# Side-chain edits to a minibinder against molybdenum cofactor biosynthesis protein B

An arginine on a helix of the target, bacterial molybdenum cofactor biosynthesis protein B, offers a binder both a charged tip for pairing and a long stem for packing. From there the site runs across a largely hydrophobic strand to a short helix and the loop that follows it.

Target sequence: MKYTAAIVTVSDKGSVGQREDKSGPALRKMIEDSYDVREMVIVPDEIDIIARTIADLIDTKAIDLVVTTGGTGVAKRDVTPEATKAVLEKELPGFGELMRMESYKITPAAIISRGLCGIRKESIVINLPGSPKAATECLGFVLSALPHTLEKLKGDMSDCGSQ

Starting design, a helical minibinder of 84 residues: MSREELEEELEEAAAVLRRRLEYFIEKGKGDSDALWELRMAFNEVRNVAWELAGGDSEEAERIVERAMRAAGISKEELRRALLQ

Predicted complex (target, then binder):
């Protein structure tokens, strides 16, 4: 049985239908063989709306993996990390560290990204950059660690002894 | 889910979107819950359209526009509401 996933695109223009979302579909295509992608949502760059959306996906819809794309830079309206932090119970700083370090090998601009990864209840939230290329690259660096992380988070002791 | 079931879901999602838009315009301006529900209804139409399009983003947009037109949803009115 697959873990469930949701993809949240943070885009002011996308949220009102003025821009085609190319990042959400790219991320879905990347993970849909391994995850049951149940939700794709486009929301504006508003801290309260982003936070509410993430919390609703986890608390009400029981989504195991929430990935966001967009809003991780240094622009005034880039607030995804702040919105995410407001609803996380624990941070997993190694994920963000790896994504930035690996992305730095591709471009020095990667160091500007403020994306977080963390835990709410029994679910993982990962912030990804906004462009389809950067988002899929970043997720790719950490994707192999996610199943085991979810197993540990949900208390599946049968797999711990083999690792 | 079958194609026929997805077409029914699309019609239902568009009907919900129309009702949420009408509510927002009539009584829901300044109500953050009403705006949030409107956004989620729009996203549901996009989700179903994406499934019908088999993952083709351009076709999904055409399906969304078709569904909104069939449900009597003004694209401009929706955009203005979502910008509130």
């Amino acid at each position: 049985m697959k873990y469930t996933a949701a993809i949240v695109t943070v885009s002011d223009k996308g949220s009102v239908g003025q821009r085609e979302d190319k990042s959400g579909p790219a991320l879905r295509k990347m993970i849909e063989d391994s995850y049951d992608v149940r939700e794709m949502v486009i929301v504006p760059d508003e801290i309260d709306i982003i936070a509410r959306t993430i919390a609703d996906l986890i608390d009400t819809k029981a989504i195991d993996l929430v990935v966001t794309t967009g809003g991780t830079g240094v622009a005034k309206r880039d607030v995804t990390p702040e919105a995410t932090k407001a609803v996380l119970e624990k941070e997993l700083p190694g994920f963000g560290e790896l994504m930035r370090m690996e992305s730095y090998k591709i471009t020095p601009a990667a160091i500007i990204s403020r994306g977080l990864c963390g835990i709410r209840k029994e679910s993982i939230v990962i912030n990804l950059p906004g462009s389809p290329k950067a988002a899929t690259e970043c997720l790719g660096f950490v994707l192999s660690a996610l199943p085991h992380t979810l197993e540990k988070l949900k208390g599946d002791m049968s797999d711990c002894g083999s690792q | 889910m079958s194609r026929e079931e997805l077409e029914e879901e699309l019609e239902e999602a568009a009907a919900v979107l129309r009702r949420r838009l009408e509510y927002f315009i009539e009584k829901g301006k300044g109500d953050s819950d009403a705006l949030w529900e409107l956004r989620m209804a729009f996203n549901e139409v996009r989700n179903v359209a994406w499934e019908l399009a088999g993952g083709d983003s351009e076709e999904a947009e055409r399906i969304v526009e078709r569904a909104m037109r069939a449900a009597g949803i003004s694209k401009e009115e929706l955009r203005r509401a979502l910008l509130q």

All structures are modelled, and every outcome reflects a computed assessment of the interface rather than a measurement. Each design is made from and compared with the working design, the best one up to that point. Edits are always to the binder.

## 1. W36T and F42M

With W36T and F42M, both in helix 2, the design is predicted to bind far more weakly. W36 originally lies against target R52, the arginine above, and D56, while F42 covers target G17. The edited binder cannot be placed reliably, so its contacts do not show which edit is responsible.

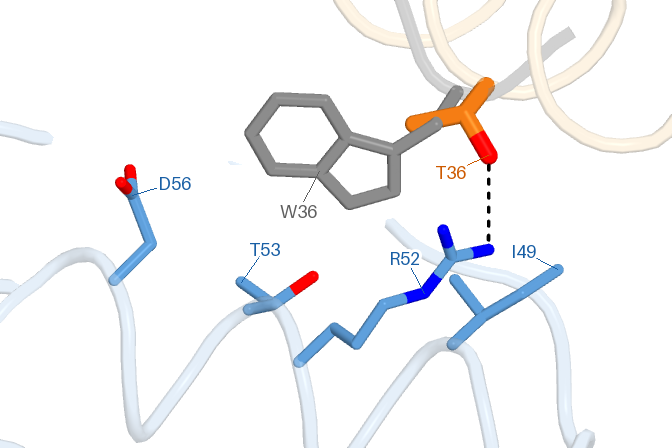
W36T near target I49, R52, T53 and D56, with the old side chain in gray, the new one in orange and target residues in blue. In every panel, a dashed line is a polar contact in that particular model; the discussion ignores those that don't recur across predictions.

## 2. F42M and S57T

Pairing F42M with S57T underperforms in silico. In helix 3, T57 turns the serine's contact with target E20 into a hydrogen bond and reaches target P25. M42, however, keeps no stable contact, and binder R39 and R46 lose their hold on target I49 and G14, respectively. These losses may outweigh what threonine adds.

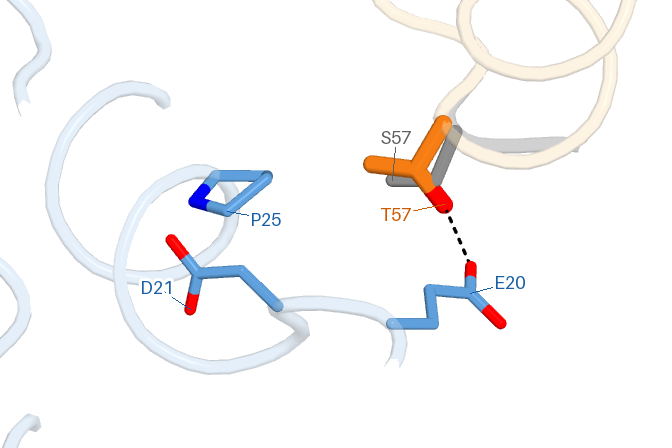
S57T beside target E20, D21 and P25.

## 3. D33Q and R46I

Together, the helix 2 edits D33Q and R46I are predicted to be deleterious. Glutamine reduces the salt bridge with target R52 to a hydrogen bond. Isoleucine, short and nonpolar, gives up the arginine's hydrogen bond to the target G14 backbone and its contact with target I42. Either change could account for the result.

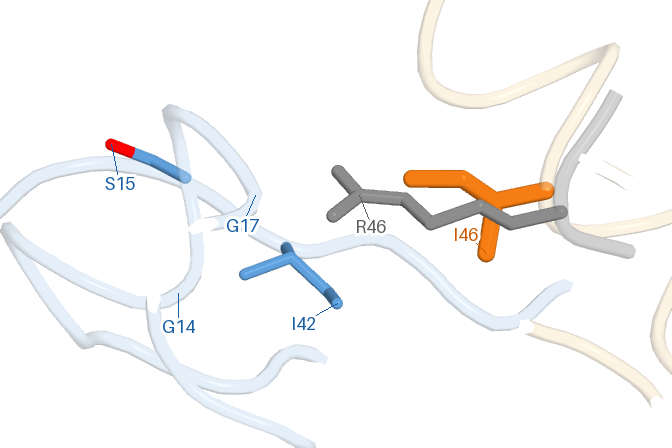
R46I with target G14, S15, G17 and I42.

## 4. D33V and F42Q

The design carrying D33V and F42Q underperforms by a wide margin in silico. V33 cannot form a salt bridge and only grazes target R52, while Q42 leaves target G17 and just brushes S15. New hydrogen bonds appear elsewhere, but the one from binder R46 to target G14 disappears. The effects of the two edits cannot be separated.

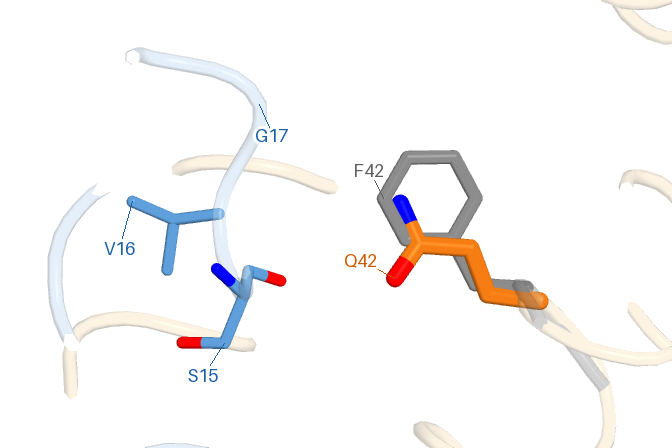
F42Q next to target S15, V16 and G17.

## 5. W36T

W36T alone is predicted to be strongly deleterious. As in design 1, the binder has no dependable placement, so this edit suffices without F42M. The broad indole probably supplies a surface against target R52 and D56 that a small threonine cannot replace.

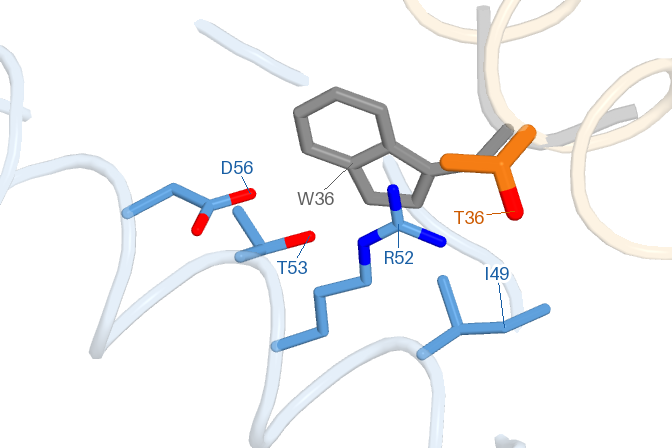
W36T facing target I49, R52, T53 and D56.

## 6. L83R

With L83R in helix 4, the binder is predicted to bind more tightly. Arginine preserves the leucine's contact with target V16 and adds a hydrogen bond to target Q18. Its nonpolar stem and polar tip appear well suited to this mixed surface. Binder R79 also gains a hydrogen bond to the V16 backbone, and binder W50 meets target M40. L83R enters the working design.

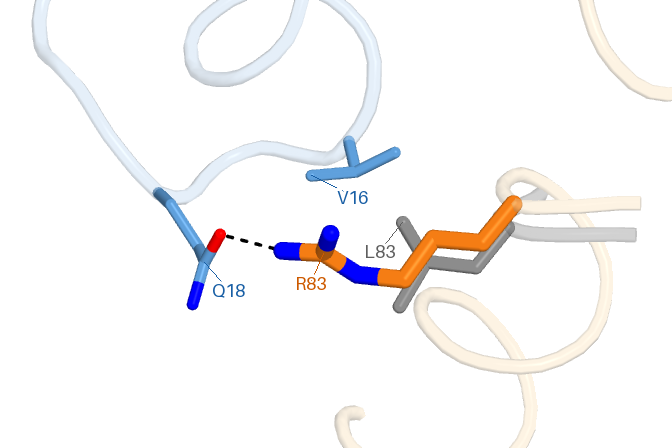
L83R alongside target V16 and Q18.

## 7. E58S

E58S in helix 3 is predicted to be neutral and is not kept. The glutamate sits near the like-charged target E20, which serine scarcely reaches. Any repulsion relieved here seems to matter little.

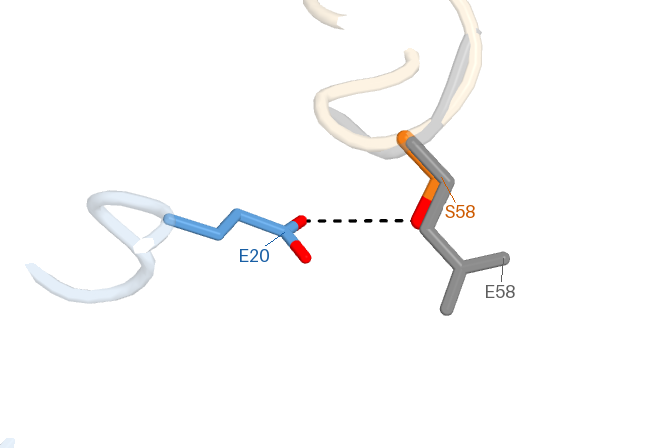
E58S near target E20.

## 8. R83I

R83I underperforms the working design in silico. Isoleucine still rests on target V16, but the hydrogen bond to target Q18 goes, as does the one from binder R79 to the V16 backbone. This mirrors design 6 and suggests that polar contacts give arginine its advantage.

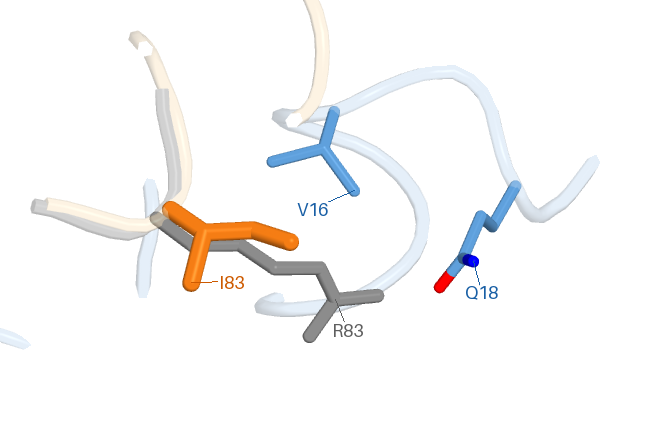
R83I with target V16 and Q18.

## 9. L82F

Much weaker binding is predicted for L82F in helix 4. Both side chains contact target V16, but with phenylalanine present, binder R79 no longer packs against that valine. The larger ring may crowd this corner, although the contacts only partly explain so large an effect.

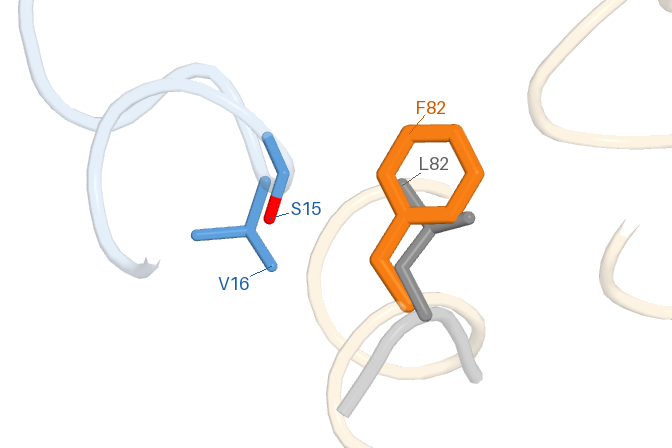
L82F beside target S15 and V16.

## 10. R79Y

The R79Y design is predicted to bind more weakly. Tyrosine lies against target V16 and G17 but lacks the arginine's hydrogen bond to the V16 backbone and its contact with target Q18. Binder R83 also loses its bond to Q18, and binder M40 parts from target V41. The two helix 4 arginines may support each other.

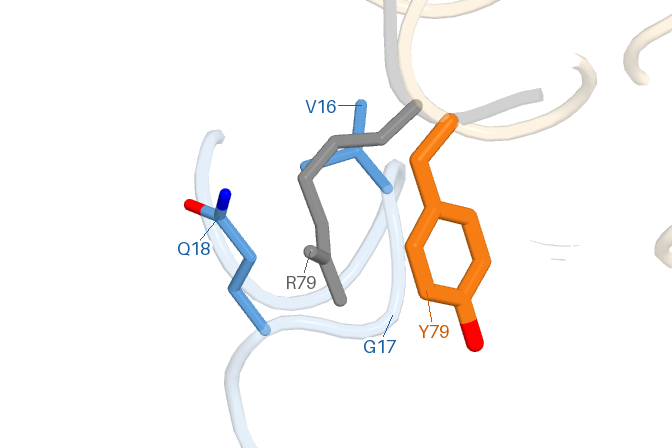
R79Y with target V16, G17 and Q18.

## 11. S32D

S32D in helix 2 leaves predicted binding essentially unchanged and is not carried forward. Aspartate could in principle pair with target R52, but like the serine it makes only glancing contact.

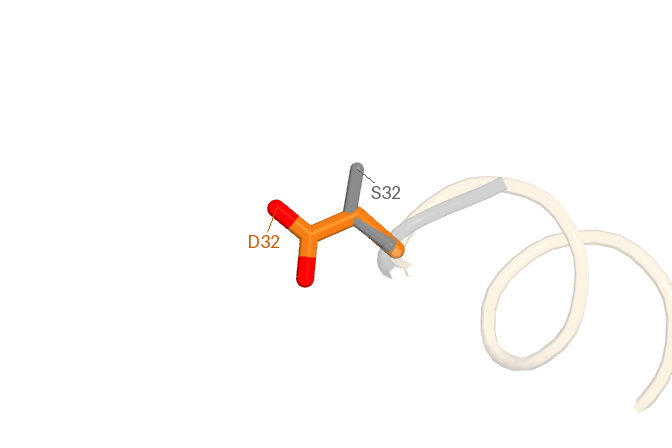
S32D, with no target residue close enough to be drawn.

## 12. S57Y

S57Y performs on a par with the working design in silico, and serine stays. Tyrosine maintains contact with target E20, while binder E61 loses both its packing and its like-charge proximity to that residue. These changes may cancel.

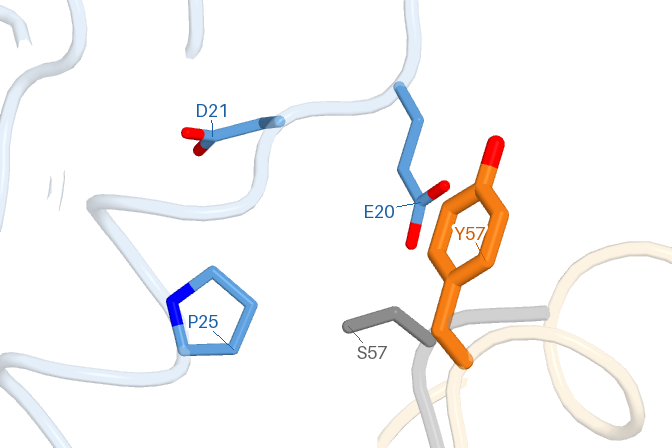
S57Y near target E20, D21 and P25.

## 13. N43F

N43F in helix 2 is predicted to be highly deleterious. Asparagine nestles against target V41 and I42 and hydrogen-bonds to the I42 backbone, whereas with phenylalanine no reliable binding arrangement emerges. The ring cannot make that bond and is probably too bulky to sit so close to the strand.

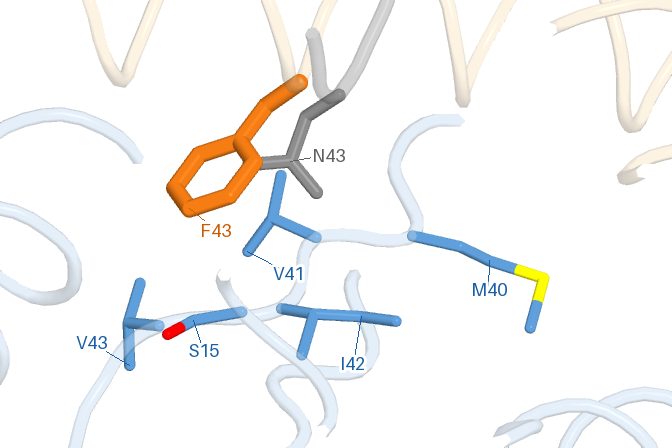
N43F among target S15, M40, V41, I42 and V43.

## 14. R46A

R46A underperforms severely in silico. Alanine reaches neither the target G14 backbone nor target I42, and no other contacts change. This isolates the value of the arginine and suggests that its loss also contributes in design 3.

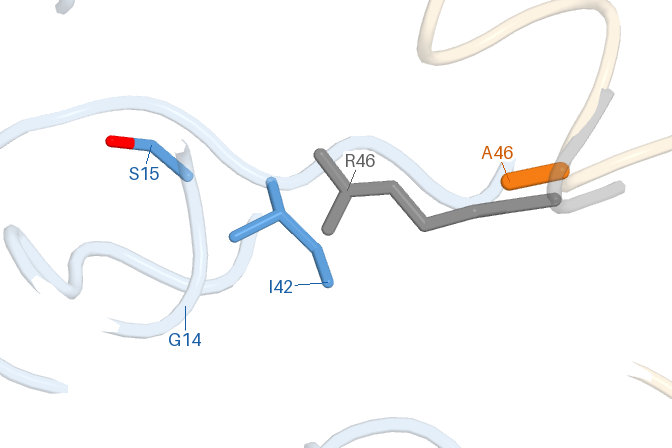
R46A opposite target G14, S15 and I42.

## 15. R79H

R79H is predicted to weaken binding. Histidine retains both the packing and the backbone hydrogen bond at target V16, but loses target Q18. Tyrosine also misses Q18 in design 10, so the reach of arginine appears to matter beyond the backbone bond.

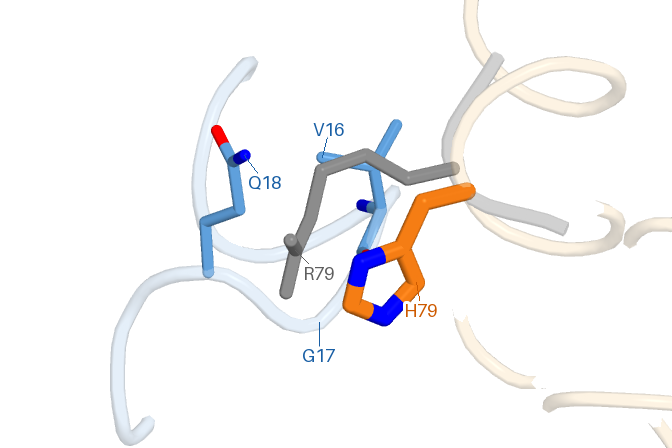
R79H beside target V16, G17 and Q18.

## 16. W50Y and S57T

Combining W50Y and S57T outperforms the working design in silico, and both edits are kept. In helix 2, tyrosine covers target P25, R28 and M40, as tryptophan does. T57 again hydrogen-bonds to target E20 and touches P25, this time without the losses seen in design 2. The new contacts belong to threonine, but neither edit is tested alone, so the credit goes to the pair.

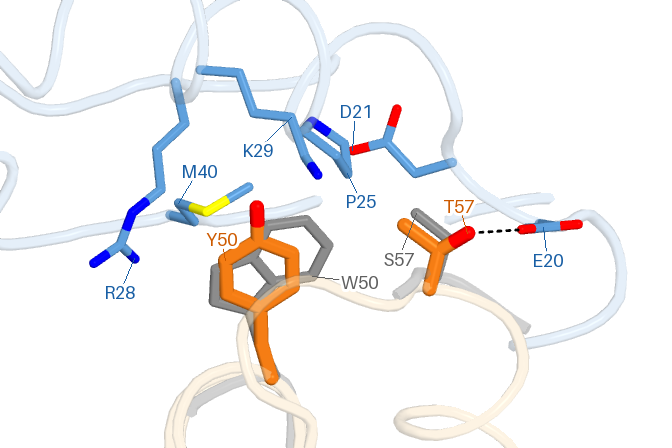
W50Y and S57T with target E20, P25, R28 and M40.

## 17. R39H

R39H in helix 2 is predicted to be strongly beneficial and joins the working design. Arginine contacts target P44 and I49, while histidine keeps only P44. Binder L35 and W36 now settle against I49, and W36 gains a hydrogen bond to target T53. The shorter side chain plausibly makes room for its neighbours to fit more closely.

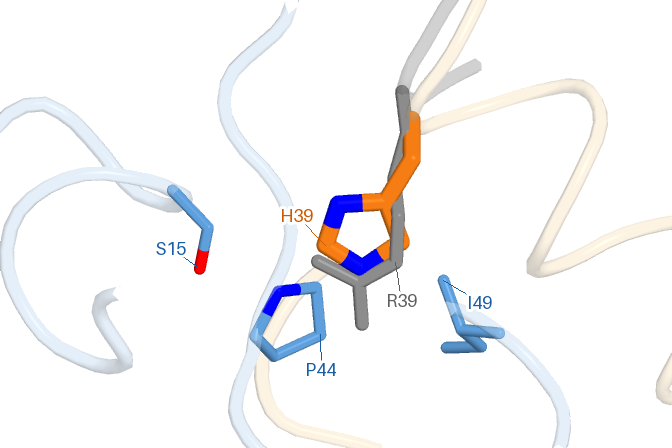
R39H near target S15, P44 and I49.

## The final design

The best design overall carries R39H, W50Y, S57T and L83R. Its interface is modelled with confidence, and it is predicted to bind far more tightly than the starting design.

Final sequence: MSREELEEELEEAAAVLRRRLEYFIEKGKGDSDALWELHMAFNEVRNVAYELAGGDTEEAERIVERAMRAAGISKEELRRALRQ

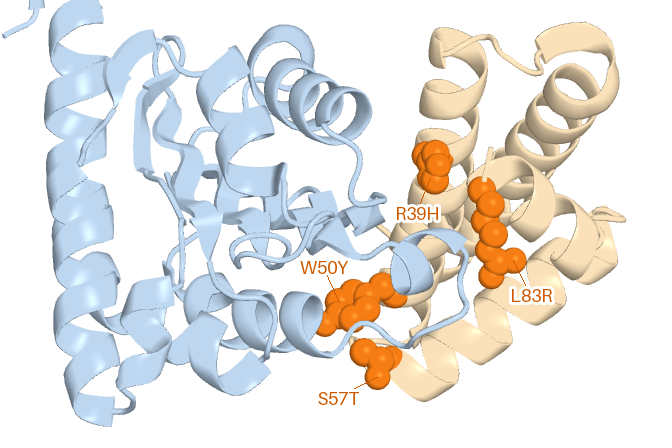
The final complex, with the target in pale blue, the binder in pale orange and side chains that differ from the start as orange spheres.

## What this target wants from a binder

The predictions favor an interface carried by binder helix 2. It relies on a large aromatic at 36 against the target helix bearing R52, a compact hydrogen-bonding asparagine at 43 on the target strand, and a long arginine at 46 reaching the target backbone. Histidine is preferred to arginine at 39, apparently because it leaves target I49 available to binder L35 and W36. Keeping D33 and F42 looks prudent, although each is changed only alongside another edit.

Around target V16 and Q18, the predictions favor binder arginines at 79 and 83, which both pack and hydrogen-bond, and leucine over phenylalanine at 82. Near target E20 and P25, they favor binder Y50 and T57 together. Charge edits at the peripheral positions 32 and 58 bring no computed gain. The changes to avoid are small side chains at 36 or 46, bulky rings at 43 or 82, and replacements at 79 or 83 that give up target Q18.